# Designing a minibinder against a Microdochium bolleyi protein

Our target is an endoribonuclease L-PSP/chorismate mutase-like protein from the fungus Microdochium bolleyi. The site combines a short loop with two helical stretches, where glutamates sit among hydrophobic side chains.

Here is the target: MTKPEFFTYPGTEEVSEQFHVSQVVRKHGDGITLKTGGQVGLDASGNLVADPQQQVEQTLQNVLSALRAADPNITWRNITALRSYHLDINATFEFATAAFKKLDPAHRPVWACVGVSQLGYPGAVVEFEAEAFVDV

And here is our 89-residue starting minibinder: MEKLTPEEQEVFDKTNDEVFKNPNAFMYKFFGLIAKGDLKEAYLLMNVYMKLNGKSREEVVKELLSSSNFILQYLRQKYADRFQKVIKQ

Folding the sequences together gives this model.
Amino acid sequence: MTKPEFFTYPGTEEVSEQFHVSQVVRKHGDGITLKTGGQVGLDASGNLVADPQQQVEQTLQNVLSALRAADPNITWRNITALRSYHLDINATFEFATAAFKKLDPAHRPVWACVGVSQLGYPGAVVEFEAEAFVDV
Amino acid sequence: MEKLTPEEQEVFDKTNDEVFKNPNAFMYKFFGLIAKGDLKEAYLLMNVYMKLNGKSREEVVKELLSSSNFILQYLRQKYADRFQKVIKQ
Repeated sequence: MTKPEFFTYPGTEEVSEQFHVSQVVRKHGDGITLKTGGQVGLDASGNLVADPQQQVEQTLQNVLSALRAADPNITWRNITALRSYHLDINATFEFATAAFKKLDPAHRPVWACVGVSQLGYPGAVVEFEAEAFVDV
Repeated sequence: MEKLTPEEQEVFDKTNDEVFKNPNAFMYKFFGLIAKGDLKEAYLLMNVYMKLNGKSREEVVKELLSSSNFILQYLRQKYADRFQKVIKQ
């Protein structure tokens, strides 16, 4: 009933659509907020996925796995906010936006991304954390 | 202020005023249109921005080229051919 609301603001309409994101999320009413720690692109065997695009995709799947530990019914539609950290933001920015659109073409969460000089897991090119909202 | 053409007036009428008052909002809108492939609208938007702010084409192109914002740099590089088509007019 109390779904989060997503907005853009003047000037950001087309870039937001292009990146498959929103600029603002408003939550109100009863619900549960879930928040992940930082996830990296480890596969089921615990190995880091080598291909950068596939590593971004695996990282986002691991975000969902983390959320599903607390609520097994979570889908990408529940994601309200993403934060990502990139060793080379120019190389992986568009892999992230393509993955958002693939995960749910109708859902555009807010997103902050930054370039960093080092990530905590050797060989990782990206790290994501996320927030989700579950209406009660 | 230089008069808007009918096409420029249409863009002005449908665009939130903040786009023309705030250089960052203008640049996001401009490169968003470039990324979407709406090159004629991007060109008209630039002309309206120029006329409303009393800026030459050279001044606005310099602004569009000089941003250190990652998002604007990314769009400028990724869509360089489209950007060049628009500013060469």

Every structure and every change in binding we discuss is computed, not measured. In each round, a script makes several replacements in the parent sequence, meaning the best design so far. Replaced residues always belong to the binder.

## The glutamates and the aromatic patch

We begin with K36→M and K78→P. This binder should bind the target far less avidly than the parent sequence. K36, in helix 3, only grazes target E14 and E17, but K78, in helix 6, forms a salt bridge with target E94. The variant has no reliable placement on the target. Losing that charge pair could matter, as could putting proline into a helix.

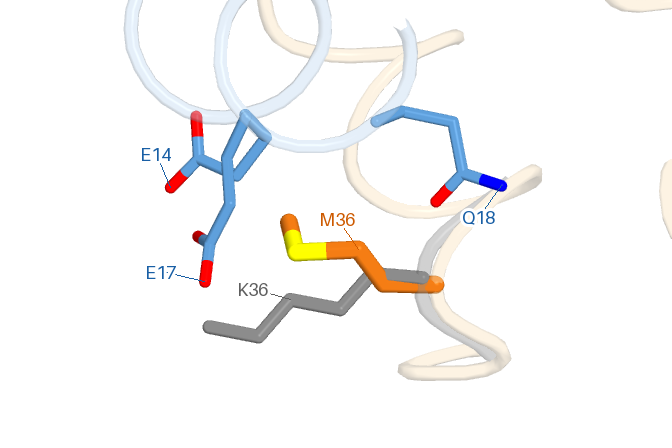
K36→M is overlaid on the parent's pose near target E14, E17 and Q18, with the old side chain gray, the new one orange and target residues blue. In every panel, a dashed line is a polar contact in that particular model; a bond that most other predictions lack is treated as absent in the text.

Round two brings N16→R, K29→P, L75→I and Y79→W, which are predicted to leave a much poorer binder. In the parent, K29 makes a backbone hydrogen bond to target G11 and salt bridges to target E13 and E14. N16, L75 and Y79 meet target P10, F19 and Q18, respectively. No convincing complex emerges, and proline is a natural suspect, having neither a charge nor a backbone NH.

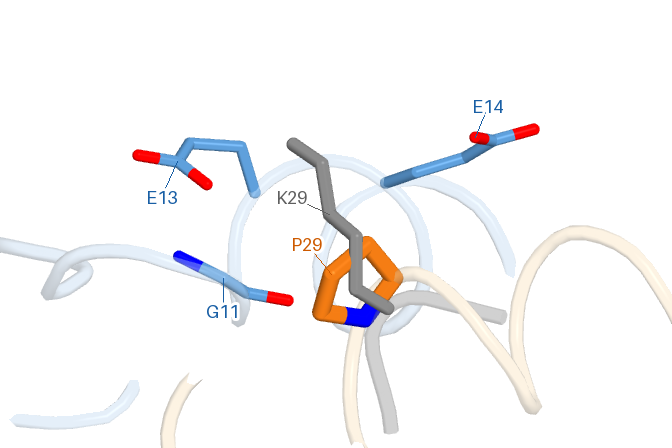
K29→P is shown with target G11, E13 and E14.

Next, the form with K29→F and Y74→S performs far worse than the parent in prediction. Y74 ordinarily lies against target F19 and F93 and hydrogen-bonds to target E94. Serine is probably too short for that job, and phenylalanine cannot replace lysine's salt bridges, although where this variant sits remains uncertain.

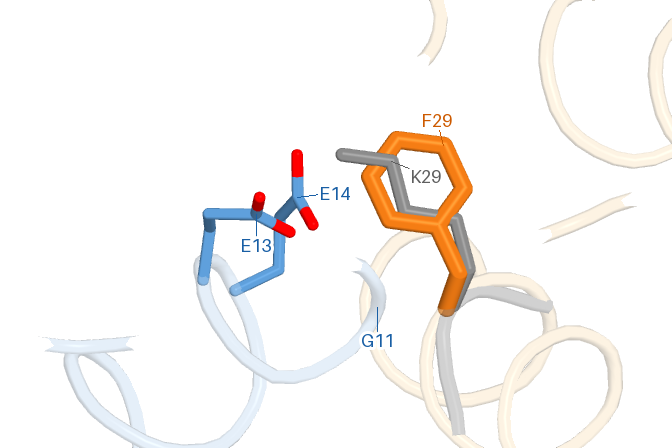
K29→F is superimposed on the parent's pose beside target G11, E13 and E14.

Round four combines E18→K, A35→Y, F70→M and Y79→F, and there is reason to expect much weaker binding. In the parent, E18 touches target P10, A35 and Y79 meet target Q18, and F70 rests on target I89, N90 and F93. With no dependable new structure, we can only suspect crowding at position 35, the missing ring at 70, or loss of the Y79 hydroxyl.

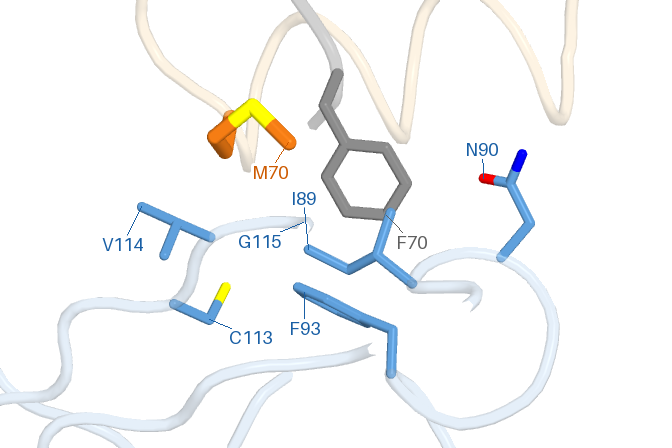
F70→M appears among target I89, N90, F93, C113, V114 and G115.

Now take N16→D, L33→K, Y74→S and L75→Q. This binder should hold the target far less tightly than the parent does. D16 still touches target P10, K33 turns a packing contact with target E14 into a salt bridge, and Q75 hydrogen-bonds to target Q18. But positions 74 and 75 both leave target F19, and S74 finds no steady partner. The new polar contacts apparently cannot pay for the lost hydrophobic packing.

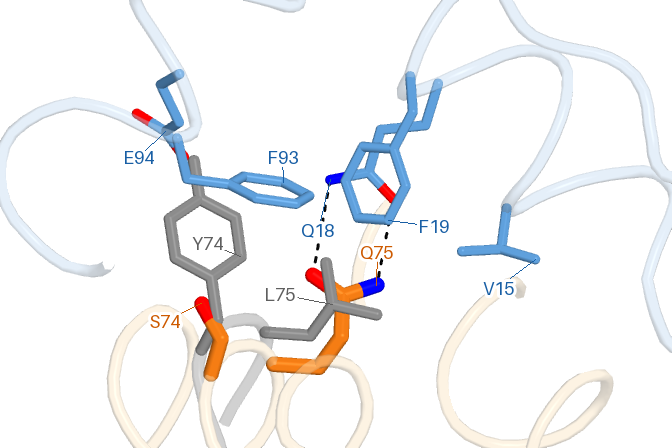
L75→Q and Y74→S are shown with target V15, Q18, F19, F93 and E94.

## Helix 3 and its surroundings

Round six puts A25→L, Y28→F, K29→L and L33→I into helix 3, and the prediction is a much poorer binder. L25 reaches target Y9, and F28 preserves the contact with target V15. L29 keeps the backbone bond to target G11 but loses both salt bridges, while I33 only brushes target E14. Binder K36 picks up a salt bridge to that glutamate, seemingly without making up the difference.

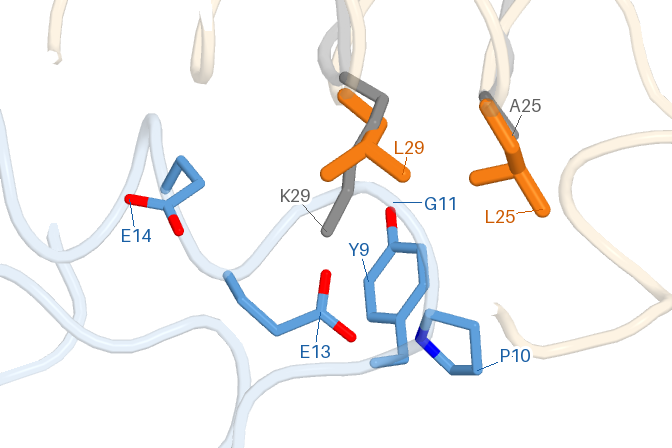
K29→L and A25→L appear with target Y9, P10, G11, E13 and E14.

The form with K29→Q and I71→T is computed to perform far worse than the parent. Again the backbone bond at 29 survives and the salt bridges go. T71 keeps target F19 but loses target F93, and binder L33 and A35 lose their packing. Taken with the previous round, this suggests that the charge at 29 matters.

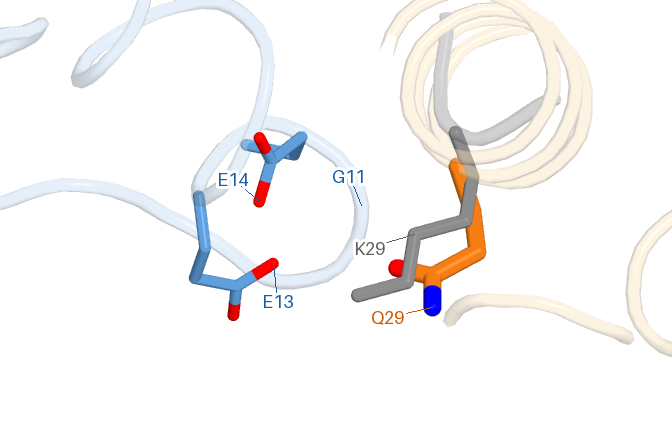
K29→Q is shown beside target G11, E13 and E14.

Round eight tries E18→N, L33→I, A35→D and K78→R, and we can expect binding to be much weaker. The original residues meet target P10, E14, Q18 and E94, respectively, while the variant cannot be placed with confidence. Arginine preserves the charge at 78, but aspartate at 35 brings a negative charge toward an already acidic helix, which may be unfavorable.

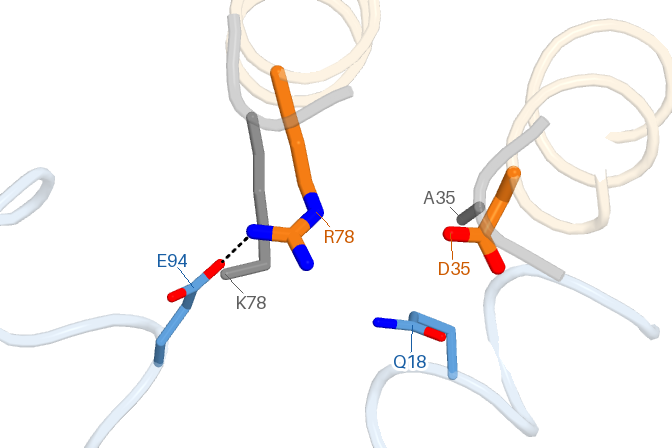
A35→D and K78→R appear with target Q18 and E94.

With D38→N and S68→Q, the binder should bind about as avidly as the parent. Both positions lie in loops and have no lasting target contact before or after. Binder K36 gains packing against target E14 and a salt bridge to target E17, but no clear benefit follows, so we keep the starting sequence.

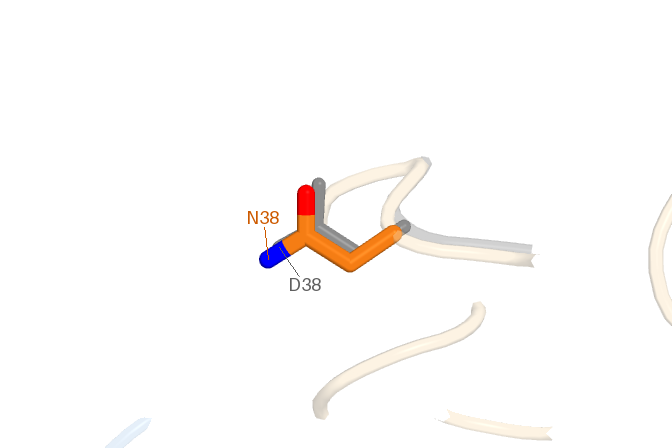
D38→N is shown with no target residue near enough to draw.

Round ten makes V19→T, Y28→R, L33→Y and L75→M, predicted to leave a far poorer binder. The parent's side chains sit against target P10, V15, E14 and F19, in that order. The new arrangement is unresolved, though more polar residues at 19 and 28 plausibly suit their nonpolar partners less well.

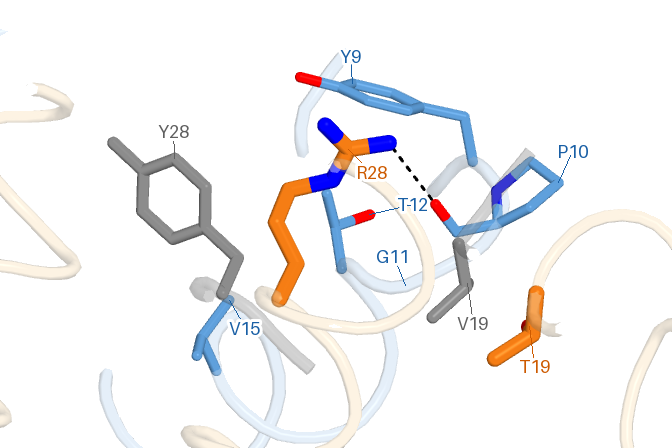
Y28→R and V19→T appear with target Y9, P10, G11, T12 and V15.

Next come K29→P, G32→H, A35→Y and Y74→M. In the model, this form performs far worse than the parent. It gives up the lysine that pairs with target E13 and E14 and the ring that covers target F19 and F93. It also adds bulk where G32 skims target E14 and V15 and where A35 meets target Q18. Crowding is possible, but we have no trustworthy complex to check.

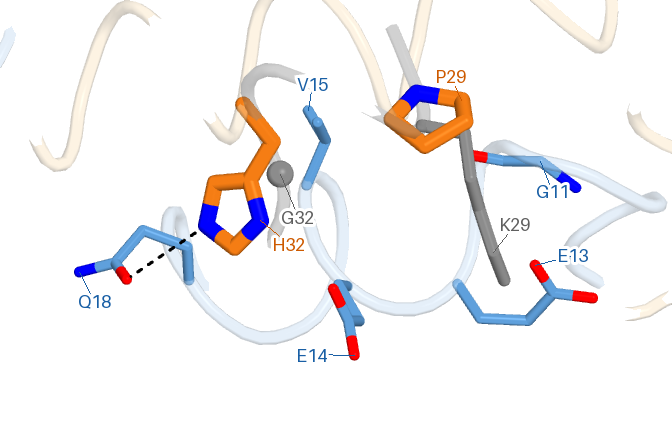
K29→P and G32→H are shown with target G11, E13, E14, V15 and Q18.

## Helix 6 and the target's loop

Round twelve combines G32→F, F70→M, Y74→F and K78→M, and there is reason to expect much weaker binding. Both polar links to target E94, the tyrosine's hydrogen bond and the lysine's salt bridge, depend on groups now removed. The F70 ring also goes, and a large ring replaces glycine. No clear binding arrangement results, and we cannot separate these causes.

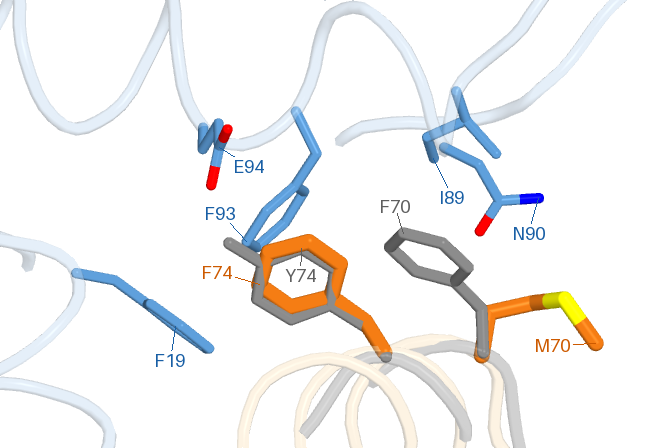
Y74→F and F70→M are overlaid on the parent's pose with target F19, I89, N90, F93 and E94.

Now consider A25→L and N69→S. This binder should bind the target more avidly than the parent. A25 scarcely reaches target P10 and G11, whereas the longer leucine settles against target Y9. Loop position 69 has no steady target contact either way. The added hydrophobic contact is a plausible explanation, though neither replacement is tested alone. Both go forward into the new parent sequence.

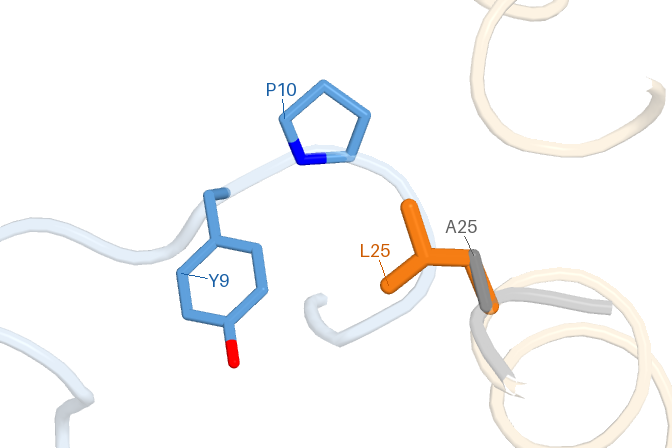
A25→L is shown beside target Y9 and P10.

Round fourteen adds V19→S, K29→Q, G32→F and F70→Y, which are predicted to leave a much poorer binder than this new parent. The valine against target P10 shrinks, the charge facing target E13 and E14 disappears, and position 32 grows. The ring against target I89, N90 and F93 also gains a hydroxyl. Any of these could contribute, and the modelled complex is too uncertain to say which.

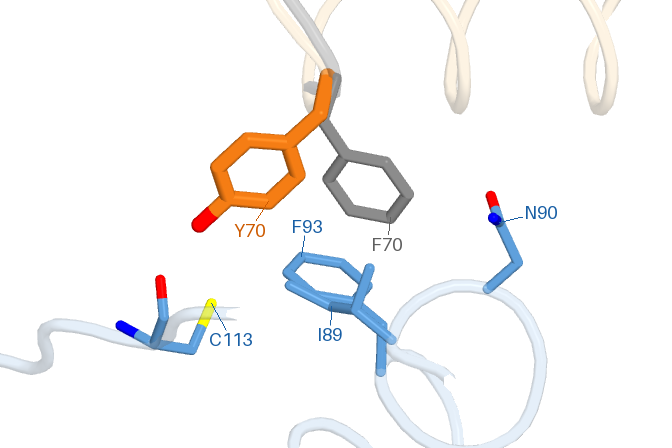
F70→Y is superimposed on the parent's pose near target I89, N90, F93 and C113.

The form with N16→G, Y28→L, I71→V and A80→Q is predicted to perform better than the parent. L28 keeps target V15, and V71 keeps target F19 while releasing target F93. G16 leaves target P10, against which binder E18 now packs, as it does in the starting design. Position 80, in helix 7, has no steady target contact before or after. Notice that binder L25 also loses target Y9. These contacts do not explain the gain, but all four replacements join the parent sequence.

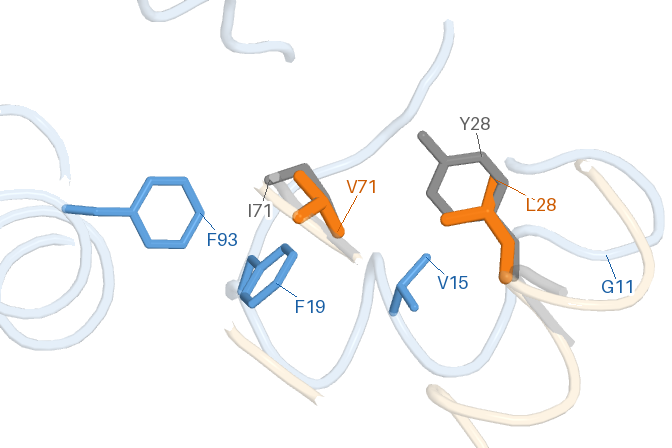
I71→V and Y28→L appear with target G11, V15, F19 and F93.

Round sixteen makes L28→Q, L33→R, K36→R and Y79→H, and we can expect much weaker binding. In the parent, the two leucines lie against target V15 and E14, K36 forms a salt bridge with target E17, and Y79 hydrogen-bonds to target Q18. The variant finds no reliable fit, which suggests that extra positive charge is not enough, even at an acidic surface. The parent stays.

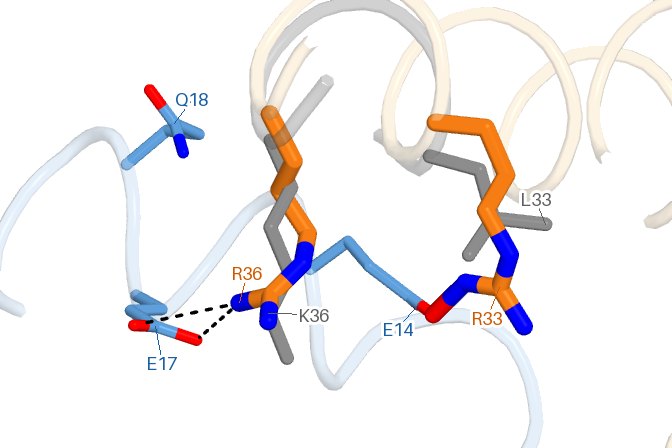
K36→R and L33→R are shown with target E14, E17 and Q18.

## The interface as a whole

The best design by prediction comes from round fifteen. It carries N16→G, A25→L, Y28→L, N69→S, I71→V and A80→Q, and its interface is modelled with confidence.

Here is its sequence: MEKLTPEEQEVFDKTGDEVFKNPNLFMLKFFGLIAKGDLKEAYLLMNVYMKLNGKSREEVVKELLSSSSFVLQYLRQKYQDRFQKVIKQ

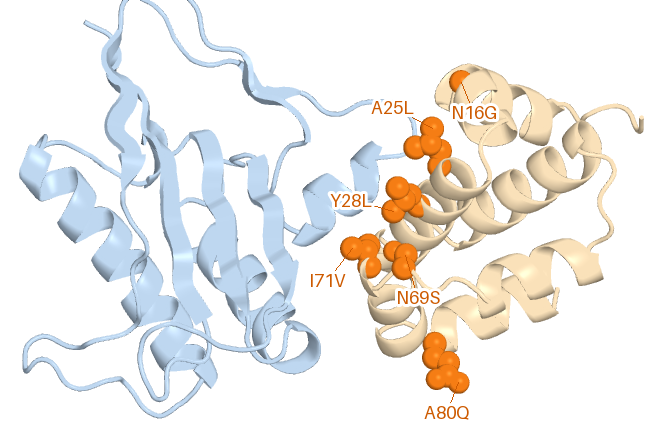
The whole final complex shows the target in pale blue, the binder in pale orange, and the side chains that differ from the start as orange spheres.

So what does this target want? Because the replacements always come in groups, our answers for single positions are inferences. Along helix 3, the predictions favor lysine at 29, paired with target E13 and E14, and a hydrophobic residue at 28 against target V15, where leucine serves. They also favor keeping leucine at 33, lysine at 36, and small residues at 32 and 35. Nearby, binder E18 and V19 cover target P10.

Along helix 6, the predictions favor hydrophobic cover for target F19 and F93, supplied by binder F70, Y74, L75 and either valine or isoleucine at 71. Polar links border that patch, with binder Y74 and K78 holding target E94 and binder Y79 holding target Q18. The predictions argue against proline in these helices, bulk at 32 or 35, a neutral residue at 29, and trading the packing on target F19 for polar contacts.